# Designing a minibinder against dUTPase

Deoxyuridine 5'-triphosphate nucleotidohydrolase, or dUTPase, is the enzyme that hydrolyzes dUTP and so helps keep uracil out of DNA. The site in play combines a short helix with a neighboring stretch of loop and strand.

The target sequence: MSEENLELKVEKLSADAILPTRGTEQSVGLDLYSNVEATIKPHDRTAIETGIAVAIPRGYYGRVASRSGLSLKFGLEVGAGVIDPDYRGPLVVILYNHSNIEYKVTKGSRIAQLICEKCALPAIVEVAAGSFKSEKDLQTERGTKGFGSTGV

The starting binder, a helical protein of 93 residues: GLEERFEAVKAKIEALFEENQEAIDNGTLFENADEYAFQIHEVMLQLHDLGRLPKDITDAMQEMMGILQVGKDTEEARERHKELMAEVLRLLN

Computed backbone of the complex, before any changes:
Amino acid sequence: MSEENLELKVEKLSADAILPTRGTEQSVGLDLYSNVEATIKPHDRTAIETGIAVAIPRGYYGRVASRSGLSLKFGLEVGAGVIDPDYRGPLVVILYNHSNIEYKVTKGSRIAQLICEKCALPAIVEVAAGSFKSEKDLQTERGTKGFGSTGV
Amino acid sequence: GLEERFEAVKAKIEALFEENQEAIDNGTLFENADEYAFQIHEVMLQLHDLGRLPKDITDAMQEMMGILQVGKDTEEARERHKELMAEVLRLLN
């Protein structure tokens, strides 16, 4: 099955919930809408219900991301935002307000975006202490060095 | 002084609302909704910095921004936006 046939199945948990929308055909993010009215105090955060649940396709996770306009113009920022592909509960947006005045979230307004991102689920394998310095197949040019140790 | 600064902010609000009214009259309010919402937020911050942003003005201006951010171009939304602009101007003065 090609990537072009991927589906995001969405359930409305409230009859008046708004399904996610793509701003343009090439937008990577799907706009998420508030299903509630809420006030975010200055320098605080609030959980905002979207009124939907989603089934992220296998091989991906959902990332709830800030909308650039809300971040730049109003000082709003999305917190957390990892949606596992097997999560079927309500999709909730945590929204921080970095402004000195309150922000009123209006029911039906776009508050965040949802991006389906490819990801791996690797098995965790512990290696012995010192292995990243001593074992040839685990060594890299960067090694255990940080900050500008490779190239430039 | 503070009163001169307040009068300057009032003039900005009057000009912004006049531009919004023209946009309502010519059917373009929601074509620039994000910019208008931002400008409302900015004048609210200026009023707040002057201690001149009481709850009634805050509530009205927040509702105006909400209308613009929902972005649904309906007669009801346009009429409510007009009512709120008139209310804010009355409260400022």
């Amino acid at each position: 099955m090609s990537e072009e046939n991927l589906e995001l199945k969405v359930e409305k948990l409230s009859a008046d919930a708004i399904l996610p929308t793509r701003g343009t055909e090439q937008s990577v993010g799907l706009d998420l809408y508030s299903n509630v009215e809420a006030t975010i105090k200055p320098h605080d955060r609030t959980a905002i219900e979207t009124g939907i649940a989603v089934a992220i396709p296998r091989g991906y996770y959902g990332r709830v991301a800030s909308r650039s306009g809300l971040s730049l113009k109003f000082g709003l920022e999305v917190g957390a935002g990892v949606i596992d592909p097997d999560y079927r509960g309500p999709l909730v947006v945590i929204l921080y307000n970095h402004s000195n005045i309150e922000y009123k979230v209006t029911k039906g307004s776009r508050i965040a975006q949802l991006i389906c991102e490819k990801c791996a689920l690797p098995a965790i394998v512990e290696v012995a202490a010192g292995s990243f310095k001593s074992e040839k197949d685990l060594q890299t040019e960067r090694g255990t060095k940080g900050f500008g140790s490779t190239g430039v | 002084g503070l009163e001169e600064r307040f009068e300057a902010v009032k003039a900005k609000i009057e000009a912004l609302f006049e531009e919004n009214q023209e946009a309502i009259d010519n059917g373009t309010l929601f074509e620039n909704a994000d910019e208008y919402a931002f400008q409302i937020h900015e004048v609210m911050l200026q009023l707040h910095d002057l201690g001149r942003l009481p709850k009634d003005i805050t509530d009205a201006m927040q509702e105006m921004m909400g209308i613009l951010q929902v972005g649904k171009d309906t007669e009801e939304a346009r009429e409510r936006h007009k009512e709120l602009m008139a209310e804010v101007l009355r409260l400022l003065n």

Helix 2 of the binder meets the target's K73, F74 and I101, while helix 3 follows the target from E102 to S109. Each round tests a mutation on the incumbent, the best design so far. All structures and binding changes here are computed, and none is confirmed by measurement.

## D34G

Which way does D34G shift affinity? Neither way, by the prediction. The binder's D34, on helix 2, only grazes the target's K73, and glycine does the same. The aspartate seems to contribute little in this design, which remains the incumbent.

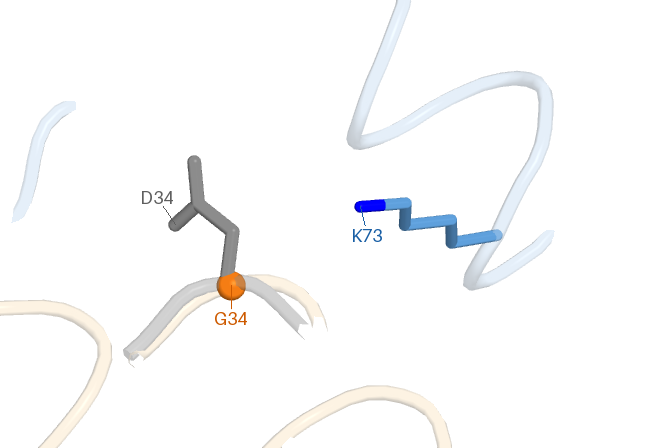
D34G beside the target's K73, with the old side chain in gray, the new one in orange and target residues in blue. Each close-up shows one of several predicted models, with close polar atoms joined by dashes; a bond that most other predictions lack is treated as absent in the text.

## N20L

How would a binder carrying N20L fare? Likely on par with the incumbent, which stays. Position 20 is on helix 1, where neither asparagine nor leucine makes lasting contact with the target.

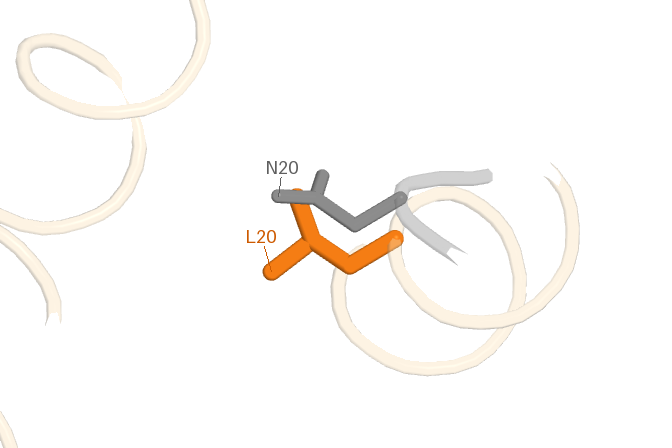
N20L, with no target residue near enough to draw.

## L45M

True or false: L45M would outperform the incumbent? False, the two are predicted to tie. Leucine and methionine both rest against the target's I101 from helix 2. Trading one hydrophobic side chain for another changes little, and leucine stays.

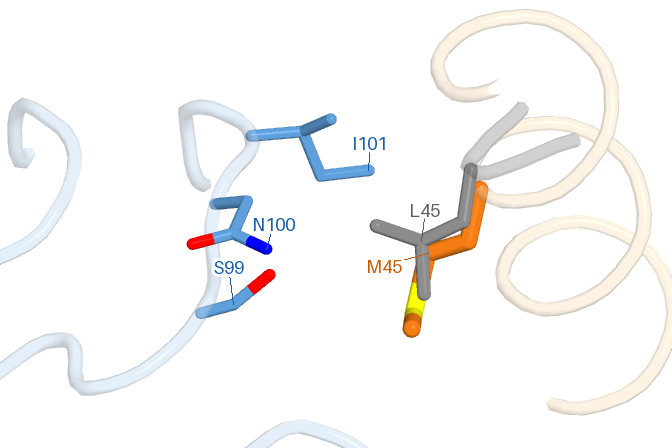
L45M with the target's S99, N100 and I101.

## V70K

Should I prioritize V70K? No, predicted binding falls. Valine on helix 3 sits against the target's T106 and S109, whereas lysine only brushes T106 and K107. A compact side chain probably fits this loop better than a long one that brings positive charge toward K107.

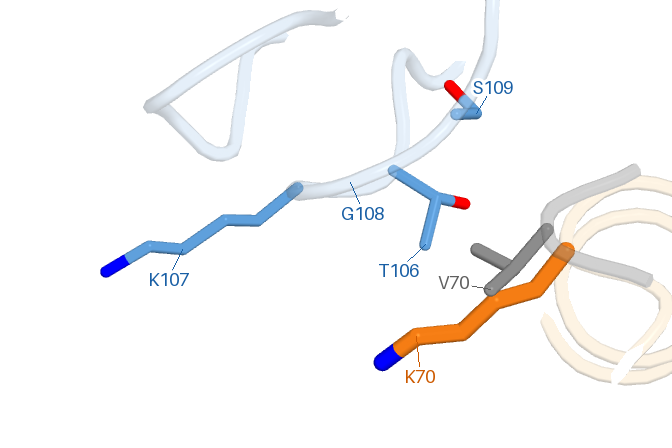
V70K along the target's loop from T106 to S109.

## F38D

Where does F38D send affinity? Sharply downward, according to the prediction. The binder's F38, on helix 2, lies against the target's K73. Aspartate might seem a natural partner for lysine, yet the variant cannot be placed reliably on the target. The ring's broad contact, probably along the lysine's hydrocarbon stem, appears to matter more than an opposite charge.

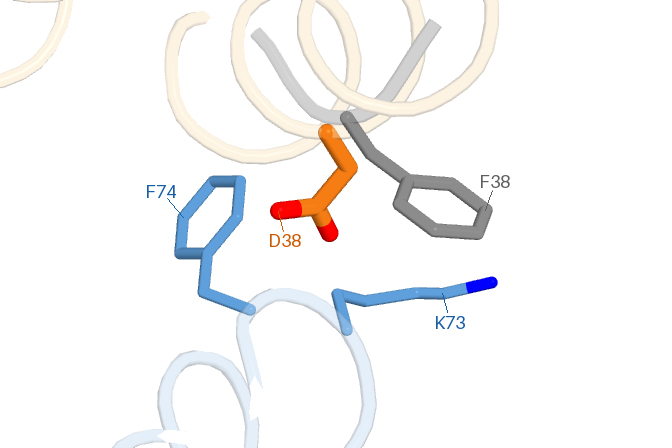
F38D near the target's K73 and F74.

## F38Y

Were the binder to carry F38Y, how would it compare? Likely level with the incumbent. Tyrosine keeps the contact with the target's K73, supporting the idea that an aromatic ring is what counts. The hydroxyl brings no evident gain, so phenylalanine stays.

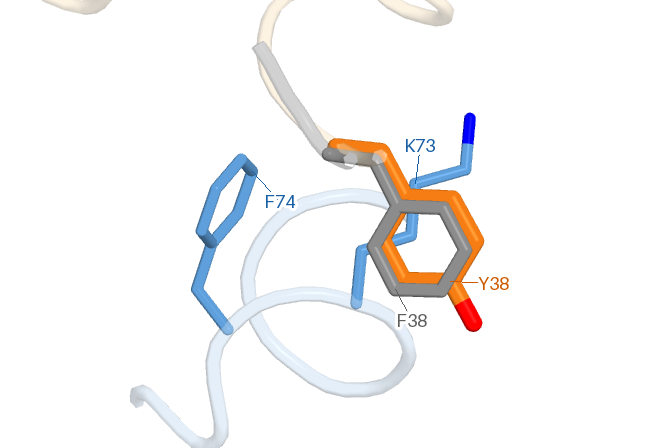
F38Y near the target's K73 and F74.

## M65K

True or false: M65K would beat the incumbent? True, it is predicted to bind better. Methionine on helix 3 hardly reaches the target's F74, while lysine settles against it. Lysine can lay its carbon chain on a ring and offer its charge to the ring face, which may explain the gain. Although the binder's Q62 loses its hydrogen bond to the target's K104 backbone, M65K joins the incumbent.

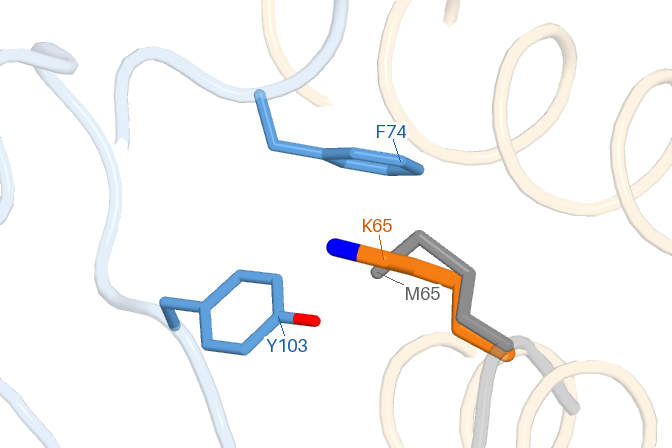
M65K with the target's F74 and Y103.

## L45Q

Does L45Q deserve priority? Yes, predicted binding rises, and the mutation is carried forward. Glutamine touches the target's I101 just as leucine does, and the new contacts appear elsewhere. The binder's Q62 regains its bond to the K104 backbone, while K65 adds its own bond there and leans on the target's Y103. A polar residue at 45 may let the helices seat a little differently.

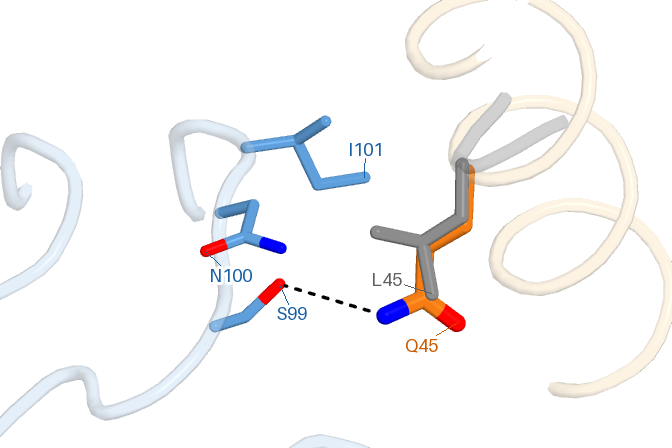
L45Q with the target's S99, N100 and I101.

## Q62R

In which direction does Q62R move affinity? Likely far downward. The binder's Q62, on helix 3, lies against the target's K104 and hydrogen-bonds to the backbone of both E102 and K104. With arginine, no dependable bound arrangement emerges. Glutamine's amide can both donate and accept hydrogen bonds, and a bulkier side chain that only donates probably cannot replace it.

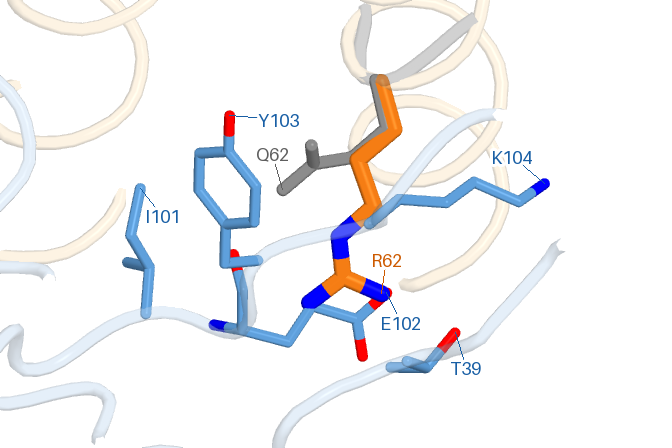
Q62R laid onto the earlier design's pose, with the target's T39 and I101 through K104.

## K65M

How would the binder do with K65M? Likely far worse than the incumbent. Methionine rests on the target's F74 but gives up lysine's contact with Y103 and its hydrogen bond to the K104 backbone. An added contact between the binder's V70 and the target's S109 does not compensate. Covering F74 is apparently not enough: with Q45 in place, the lysine's amino group looks especially valuable.

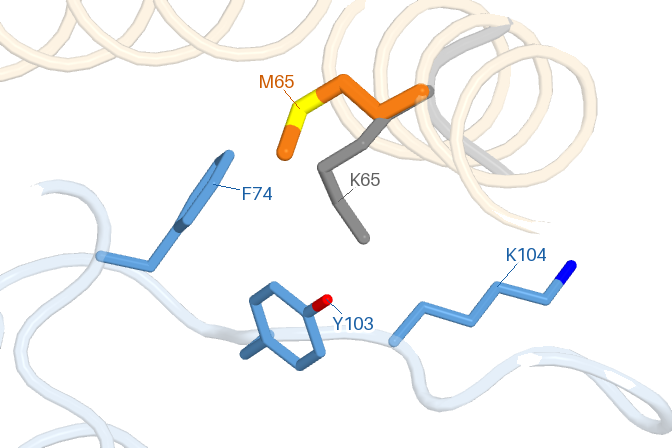
K65M with the target's F74, Y103 and K104.

## H41L

True or false: H41L would improve on the incumbent? False, it is expected to underperform. Histidine on helix 2 touches the target's F74 and I101, while leucine keeps F74 and trades I101 for Y103.

The effects spread. The binder's D34 gains a salt bridge to the target's R110, and F38 reaches G69 and L70, but T58 loses the target's E102 and K65 loses F74. Removing the flat ring may shift the binder into a poorer fit.

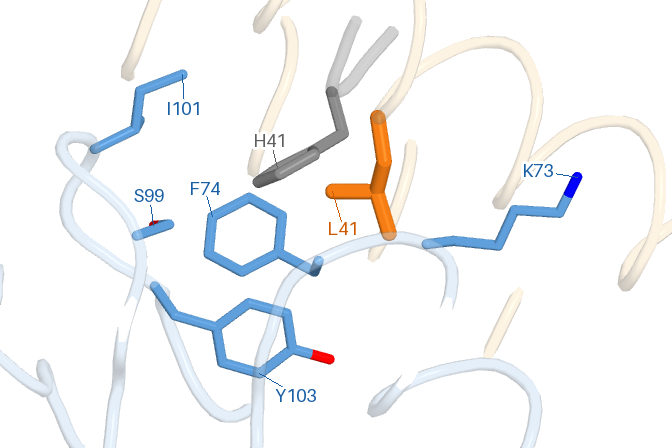
H41L among the target's K73, F74, S99, I101 and Y103.

## H41W

Is H41W worth prioritizing? Yes, binding is predicted to rise, making this the new incumbent. Tryptophan keeps histidine's contacts with the target's F74 and I101 and extends to E102 and Y103. The binder's V70 also picks up the target's S109. A larger, more hydrophobic ring probably fills this largely nonpolar patch more completely.

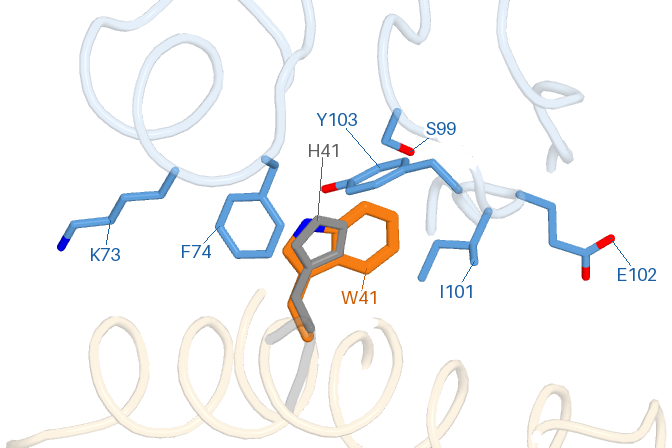
H41W among the target's K73, F74, S99 and I101 through Y103.

## W41F

Which way does W41F push affinity? Likely neither way, so tryptophan stays. Phenylalanine loses the target's E102 but still spans F74, I101 and Y103. That suggests the benefit comes from an aromatic ring bridging those hydrophobic residues, with the E102 contact dispensable.

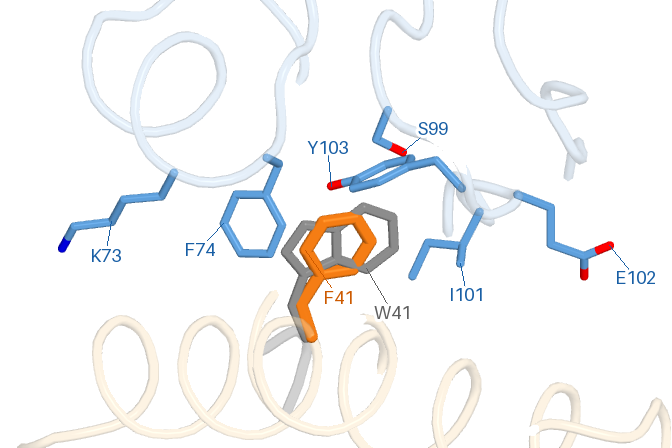
W41F among the target's K73, F74, S99 and I101 through Y103.

## M44L

How would an M44L binder measure up? Likely about the same as the incumbent, which keeps methionine. Either hydrophobic side chain on helix 2 covers the target's I101. The binder's K65 slips off the target's Y103, at no clear predicted cost.

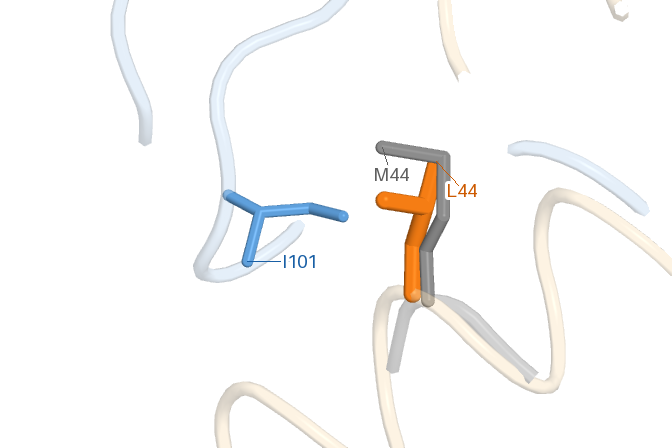
M44L beside the target's I101.

## D34N

True or false: D34N would outdo the incumbent? False, it is predicted to bind far worse. In the current design, the binder's D34 forms a salt bridge with the target's R110, which neutral asparagine only skims. The lost charge pairing is the likely cause. It would also explain why D34G was harmless earlier, when the aspartate had no such bridge to lose.

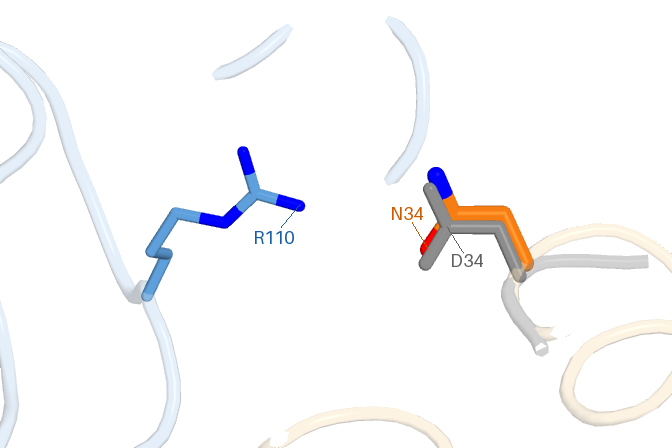
D34N beside the target's R110.

## Q45N

Should Q45N move up my list? There is no particular reason, as predicted binding is unchanged and glutamine stays. The shorter asparagine still touches the target's I101. Both amides do well here, hinting that polarity matters more than length.

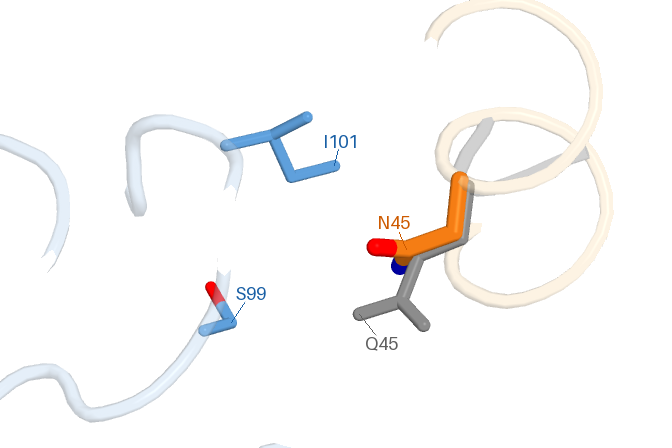
Q45N with the target's S99 and I101.

## Q69R

What does Q69R do to affinity? It likely lowers it, so the incumbent stands. Glutamine on helix 3 hydrogen-bonds to the target's Y103. Arginine instead contacts F74 and bonds to the R110 backbone, bringing its positive charge near the target's R67 and R110. The binder's T58 also loses the target's E102. Repulsion and the lost contacts plausibly outweigh the new ones.

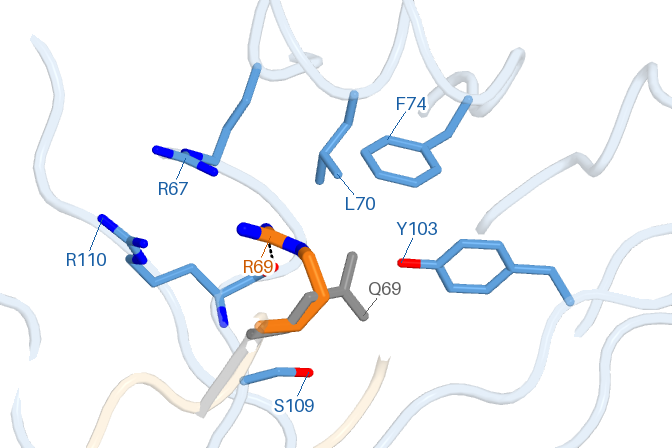
Q69R among the target's R67, L70, F74, Y103, S109 and R110.

## The resulting design

The best design carries M65K, L45Q and H41W. It is predicted to bind far better than the start, with a confidently modelled interface.

Its sequence: GLEERFEAVKAKIEALFEENQEAIDNGTLFENADEYAFQIWEVMQQLHDLGRLPKDITDAMQEMKGILQVGKDTEEARERHKELMAEVLRLLN

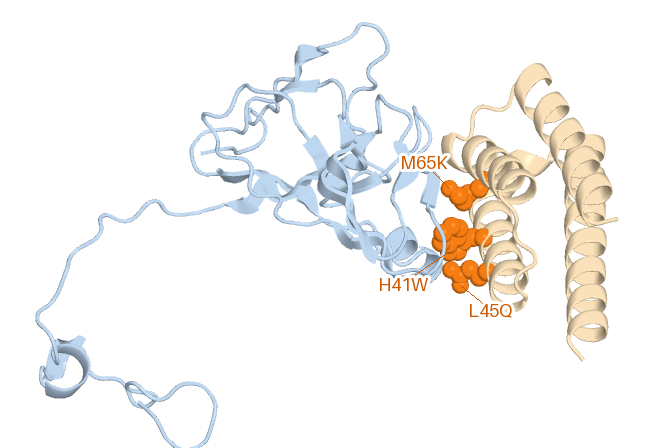
The final complex, with the target in pale blue, the binder in pale orange and the side chains that differ from the start as orange spheres.

## What this target wants

The predictions favor aromatic rings on helix 2: tryptophan or phenylalanine at binder position 41, across the target's F74, I101 and Y103, and phenylalanine or tyrosine at 38, against K73. Beside the target's I101, position 44 accepts methionine or leucine, while 45 does best with glutamine or asparagine.

They also favor specific polar partners. The binder's Q62 and K65 hydrogen-bond to the target's backbone around K104, Q69 bonds to Y103, and D34 pairs with R110 in the final design. The binder's E35 forms a salt bridge with K73, though its importance is untested. Compact valine suits position 70, against the target's T106 to S109 loop.

The substitutions to avoid, as modelled, are aspartate at 38, leucine at 41, arginine at 62 or 69, methionine at 65, lysine at 70, and asparagine at 34 once the R110 bridge has formed.